How can a binder grip a surface that mixes greasy side chains, acidic groups and the polar backbone of a strand? That was the problem posed by this site on a leucine-rich repeat protein from Rubripirellula obstinata, and the binder was a nanobody. All structures and binding effects described here were computed rather than measured.

Target sequence: MQANVQCVYLRCLPANDNDLRAIGSFHRCEAIDLGGTDISDAGVHHLVGMTNLQYLFLWHTGISDASVDSITNLPQLQILSVYNTAITDHGVKILNRSLPNCLICLEDDRYLFGDYRDSEALNLFLAT

Starting nanobody: QVQLVESGGGLVQAGGSLRLSCAASGRTSGIFVMAWFRQAPGKEREFVAAVYRDGNTNYADSVKGRFTISRDNAKNTVFLQMNSLKPEDTAVYYCAAANIYGGRFTARLARYWGQGTQVTVSS

Modelled complex:
């Protein structure tokens, strides 16, 4: 799996923490959609080295505040979706403090981004 | 679904005060930010103030020092205390809400809107 992979889209697939170990090698990857997958906090740890990530969708996964430290190590993160997870208001406050320019979505964000695979809709949102 | 209902608008003389309220009902446990926007005739809707569930606040420069936003998390109600009102504050004031944190809260980010309440400041 090669350094030129820029996007990983696994939404609602039975992806798990083992799959994230391989994905974590895509160091140039800018976007990952793992919403509705079987990942947990241990899986999120594999993402720590992906310093080019800008968009991370983790909604409907088994993550919790234990993932917050790993997520705060993603310095370029602009959009983080974590609705229907075990991340608490405490975790959200830490995320905002560490990543003050990152938009944290705590509910279904399709009203903002559509299905983000439509890069035109996301590009329009980011341009404004 | 979430419904937002504003109250407290009206007519006031310049230099006076008003207090706006907005009550949220429905699935309100998912509301992290509540905010006020306003729209004067012939102008675009503009941000006034926001308050987050953790108590963090933001204000537009044009109202800073004169307006205070606060919220009662138990009742899912946001308030806007407006002091030292000017004719330029005349607008329809809209309550807005979403379950997001971070960045600058703009009208595009709002998921839920109230019907608006008129504030008129006479000279």
């Amino acid at each position: 799996m090669q350094a030129n992979v820029q996007c990983v889209y696994l939404r609602c697939l039975p992806a798990n923490d083992n799959d994230l170990r391989a994905i974590g090698s895509f160091h140039r990857c800018e976007a990952i959609d793992l919403g509705g997958t079987d990942i947990s906090d241990a899986g999120v740890h594999h993402l720590v080295g992906m310093t080019n990530l800008q968009y991370l969708f983790l909604w409907h996964t088994g993550i919790s505040d234990a993932s917050v430290d790993s997520i705060t190590n993603l310095p370029q993160l602009q959009i983080l979706s974590v609705y229907n997870t075990a991340i608490t208001d405490h975790g959200v406050k830490i995320l905002n403090r560490s990543l003050p320019n990152c938009l944290i979505c705590l509910e279904d964000d399709r009203y903002l981004f559509g299905d983000y695979r439509d890069s035109e809709a996301l590009n329009l949102f980011l341009a404004t | 679904q979430v419904q937002l209902v504003e109250s407290g608008g009206g007519l006031v003389q310049a230099g006076g005060s008003l207090r706006l309220s907005c009550a949220a009902s429905g699935r309100t446990s998912g509301i992290f930010v509540m905010a006020w926007f306003r729209q004067a005739p012939g102008k675009e809707r503009e941000f006034v103030a926001a308050v987050y569930r953790d108590g963090n606040t933001n204000y537009a420069d044009s109202v800073k020092g004169r307006f205070t936003i606060s919220r009662d998390n138990a009742k899912n109600t946001v308030f806007l205390q407006m002091n030292s009102l000017k004719p330029e504050d005349t607008a329809v004031y809209y309550c807005a809400a979403a379950n997001i944190y971070g960045g600058r809260f703009t009208a595009r980010l709002a998921r839920y809107w109230g019907q608006g309440t008129q504030v008129t400041v006479s000279s």

Numbering ran sequentially along each chain, not by an antibody scheme. In the starting model, CDR3 made most of the contacts, meeting the target's Leu103–Asp108 stretch and nearby helices. Binder Phe32 in CDR1 touched target Leu106, and binder Arg53 in CDR2 formed a salt bridge with target Asp89. Each variant was compared with the template, the best design up to that point.

## Variant 1: I100W

I100W sharply decreased predicted affinity. Like the isoleucine, the tryptophan lay against target Leu103, but binder Arg111 lost its contacts with target Glu107 and Asp108. The broad, rigid ring may have displaced the rest of CDR3.

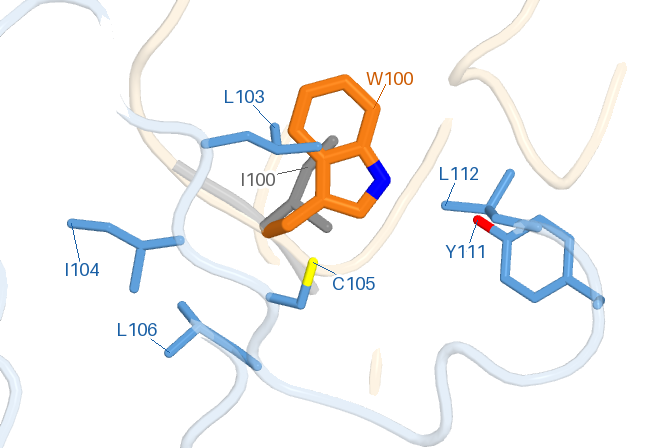
I100W beside target Leu103, Cys105 and Leu112, with the old side chain gray, the new one orange and target residues blue. The close-ups each come from a single predicted structure, whose polar contacts are dashed; a bond that most other predictions lack is treated as absent in the text.

## Variant 2: L109N

L109N was expected to reduce affinity greatly. The binder's leucine had nestled among target Leu103, Leu112 and Phe125, while the variant could not be placed reliably. A polar amide was probably a poor match for this hydrophobic cluster.

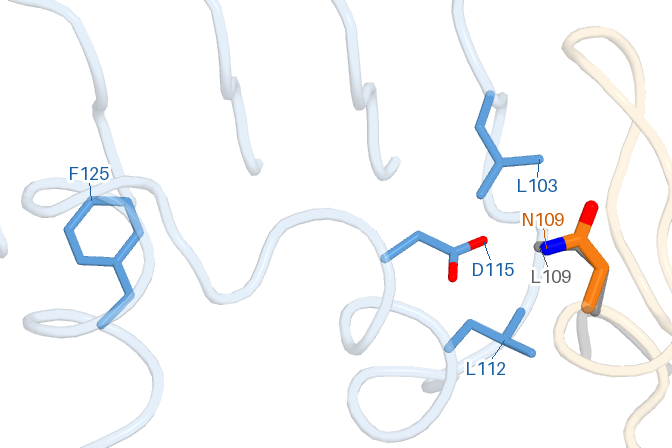
L109N with target Leu103, Leu112 and Phe125.

## Variant 3: Y101T

With Y101T, predicted affinity increased. The tyrosine had leaned on target Val92 and Asn96 in a helix. Threonine gave up those contacts, kept the backbone hydrogen bond to target Ile104 and also nestled against that residue. Its short, β-branched side chain favors extended backbones, which may have suited pairing with the target strand. This variant became the template.

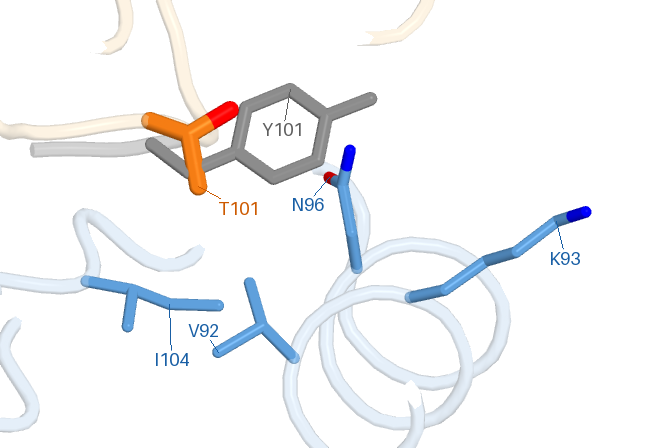
Y101T with target Val92, Asn96 and Ile104.

## Variant 4: G102N

A large drop in predicted affinity followed G102N. The binder's glycine had only brushed target Asn96, Pro100, Cys102 and Leu103, and the variant had no dependable binding geometry. Perhaps there was no room for a side chain, or the loop needed a bend that glycine makes easily.

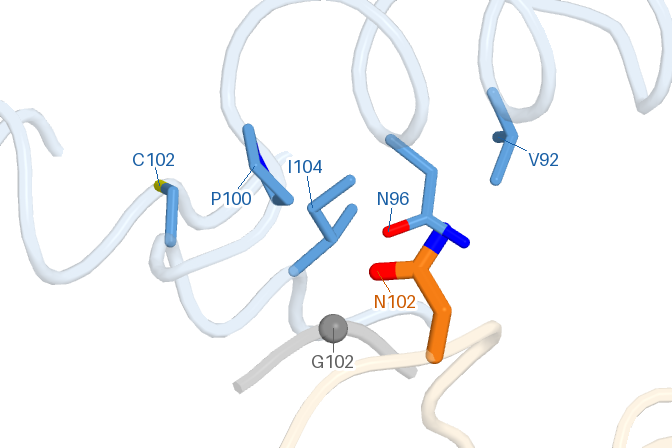
G102N, overlaid on the earlier design's pose, near target Asn96, Pro100 and Cys102.

## Variant 5: N99T

N99T was predicted to weaken binding substantially. The asparagine had touched target Leu106 and Glu107, bonding to the Leu106 backbone through both main chain and side chain. Threonine kept the main-chain bond and Glu107 contact, but hydrogen-bonded to target Asp109 instead. Binder Ile100 and Arg111 also reached Asp109, while binder Arg108 lost a bond to the backbone of target Phe125. The new contacts apparently could not replace the amide's hold on Leu106.

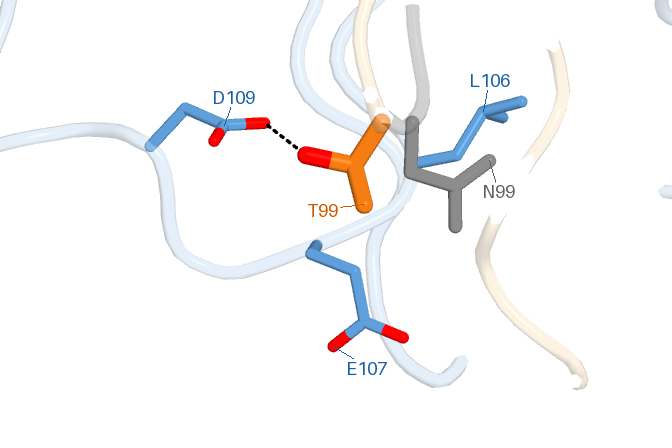
N99T with target Leu106, Glu107 and Asp109.

## Variant 6: Y112D

Y112D left predicted affinity essentially unchanged. The binder's tyrosine had merely grazed target Glu107, and the aspartate made no lasting contact, suggesting a position outside the working interface. The template was retained.

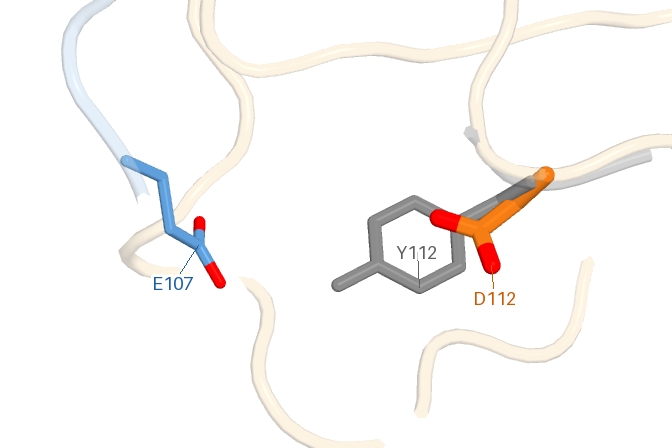
Y112D near target Glu107.

## Variant 7: R108I

R108I was expected to reduce affinity. The binder's arginine had rested against target Phe125 and hydrogen-bonded to its backbone and to target Thr128. Isoleucine, shorter and without side-chain donors, only skimmed target Leu112. Both reach and polarity may have mattered.

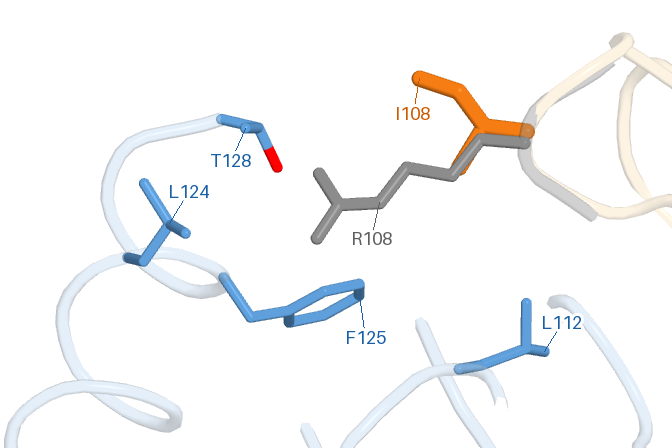
R108I with target Leu112, Phe125 and Thr128.

## Variant 8: R111L

Predicted affinity fell steeply with R111L. The binder's arginine had lain against target Tyr111 and Glu107, forming a salt bridge with the latter. The variant's placement was uncertain, but leucine cannot pair with a carboxylate, a likely cause of the loss.

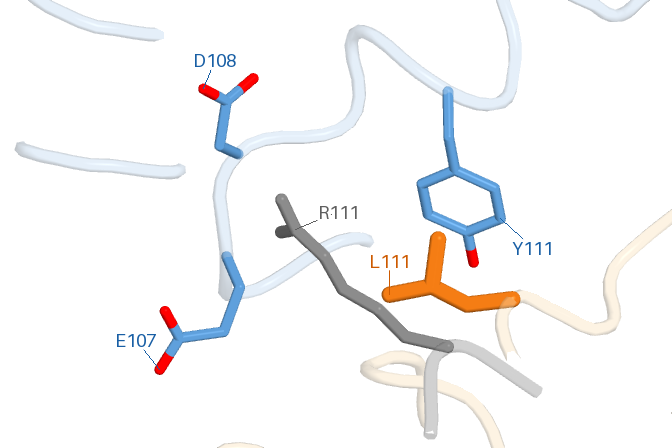
R111L with target Glu107, Asp108 and Tyr111.

## Variant 9: D54P

D54P, in CDR2, greatly decreased predicted affinity. The aspartate had scarcely met target Asn96, and no reliable complex emerged for the variant, so the contacts did not explain the result. Proline restricts the backbone and might have distorted the loop carrying binder Arg53.

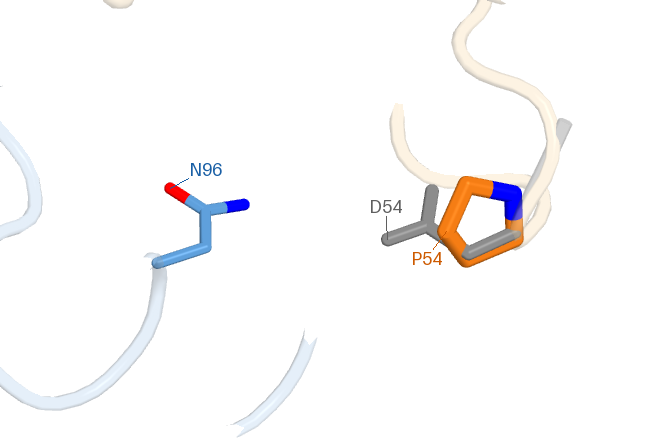
D54P, overlaid on the earlier design's pose, near target Asn96.

## Variant 10: F32L

For F32L, the expected reduction in affinity was large. Leucine still touched target Leu106, but binder Asn99 lost its packing and side-chain bond there, and the salt bridge from binder Arg53 to target Asp89 disappeared. The aromatic ring seemed to support neighboring loops as well as making its own contact.

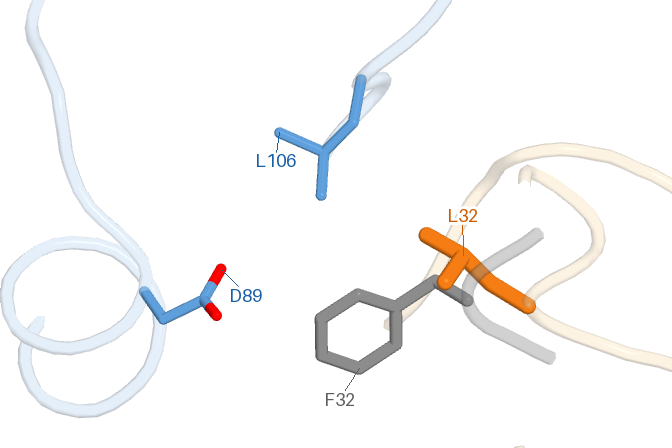
F32L with target Asp89 and Leu106.

## Variant 11: N99D

N99D lowered predicted affinity drastically, and the variant could not be positioned with confidence. Aspartate resembles asparagine in shape but lacks the amide donor that had bonded to the backbone of target Leu106. It would also bring negative charge close to target Glu107. Together with N99T, this suggested a specific need for the amide.

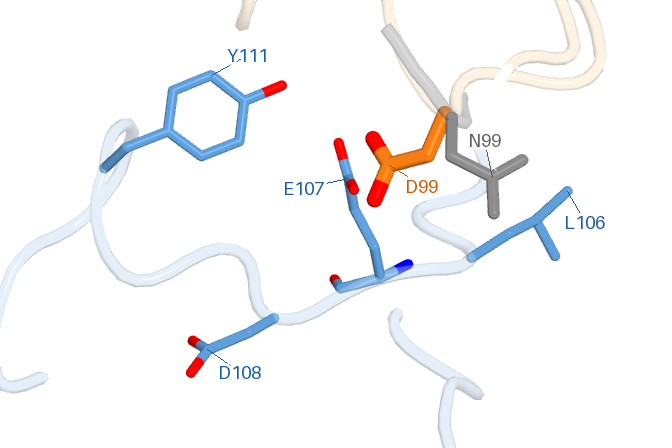
N99D, overlaid on the earlier design's pose, with target Leu106, Glu107 and Asp108.

## Variant 12: T101E

T101E was expected to reduce affinity severely. Glutamate kept the backbone bond to target Ile104 but traded threonine's snug contact there for target Val92 and Asn96, hydrogen-bonding to the latter. Binder Ile100 also lost touch with target Cys105, and binder Arg108 lost its bond to target Phe125. As with tyrosine, reaching toward the helix appeared less useful than staying against the strand, and partly burying a charge may have added a cost.

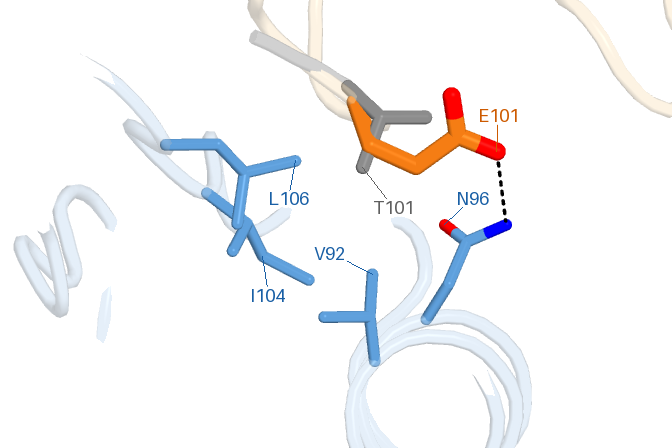
T101E with target Val92, Asn96 and Ile104.

## Variant 13: R108S

Under R108S, predicted affinity decreased. The nanobody adopted a different pose, with serine hydrogen-bonded to target Asp89 in place of arginine's contacts with target Phe125 and Thr128. Neither a small polar residue nor the hydrophobic isoleucine seemed able to stand in for a long hydrogen-bond donor.

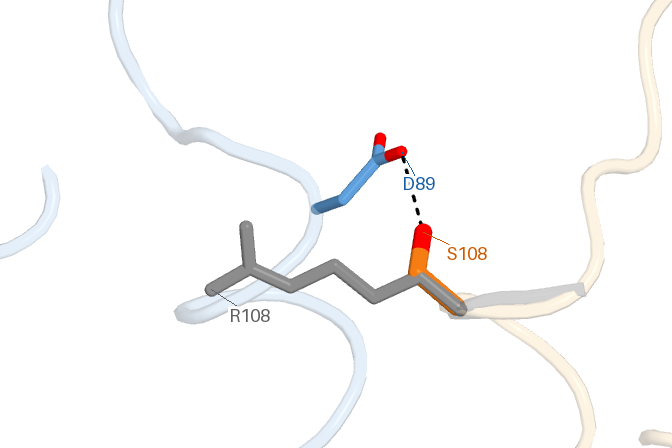
R108S near target Asp89, with the old binder overlaid on the new pose.

## Variant 14: I100M

I100M was expected to enhance affinity. Isoleucine had touched target Leu103 and Cys105, whereas methionine retained only Leu103. Binder Arg108 also lost its bond to the backbone of target Phe125, so the contacts did not account for the gain. A slender, flexible chain may have fitted more easily than branched isoleucine or bulky tryptophan. This variant became the template, carrying Y101T forward.

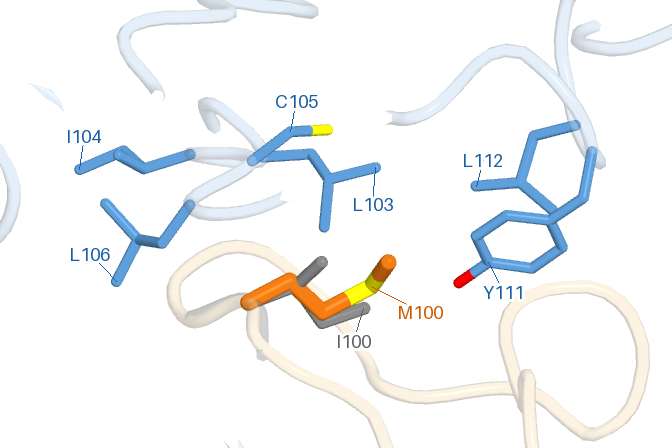
I100M with target Leu103, Cys105 and Leu112.

## Variant 15: R111L

On the updated template, R111L caused a large decrease in predicted affinity. Arginine had engaged target Glu107, Tyr111 and the backbone of Asp108. The nanobody now bound in another orientation, with leucine against target Asn96 and Arg97. Losses on both templates suggested that the arginine helped anchor the pose.

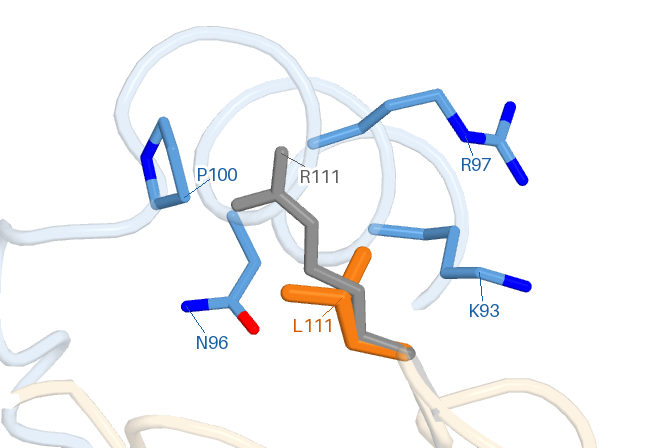
R111L near target Asn96 and Arg97, with the old binder overlaid on the new pose.

## What the target wants

The best design was I100M/Y101T. Its predicted affinity was far higher than that of the starting nanobody, and its interface was modelled with moderate confidence.

Final nanobody: QVQLVESGGGLVQAGGSLRLSCAASGRTSGIFVMAWFRQAPGKEREFVAAVYRDGNTNYADSVKGRFTISRDNAKNTVFLQMNSLKPEDTAVYYCAAANMTGGRFTARLARYWGQGTQVTVSS

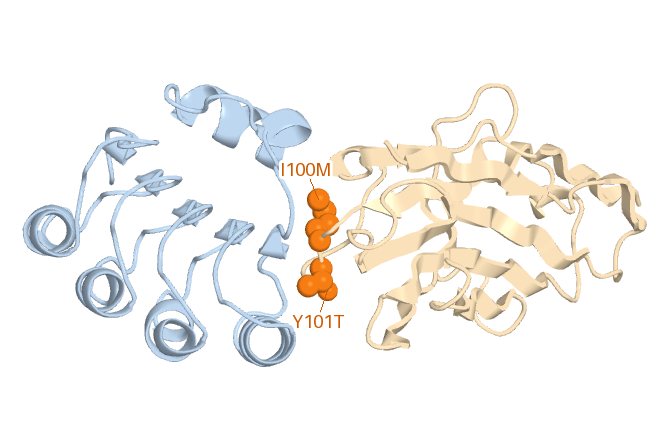
The final complex, with the target pale blue, the binder pale orange and the substituted side chains as orange spheres.

The predictions favored a CDR3 that followed the target backbone closely. Binder Asn99 supplied an amide for target Leu106, flexible Met100 covered target Leu103, and compact Thr101 paired with target Ile104. Binder Gly102 was best left without a side chain, next to Gly103, which bonded to the backbone of target Pro100.

Around this core, the models favored hydrophobic binder Leu109 against target Leu103, Leu112 and Phe125. They also favored long, basic side chains, with binder Arg111 meeting target Glu107 and binder Arg108 reaching target Phe125 and Thr128. Aromatic binder Phe32 appeared to brace the arrangement, including the salt bridge from binder Arg53 to target Asp89, while binder position 112 tolerated a change.

In the binder, the predictions argued against a bulky ring at 100, long side chains at 101, acids at 99 or 101, a polar residue at 109, proline at 54, and the loss of Phe32, Asn99, Arg108 or Arg111.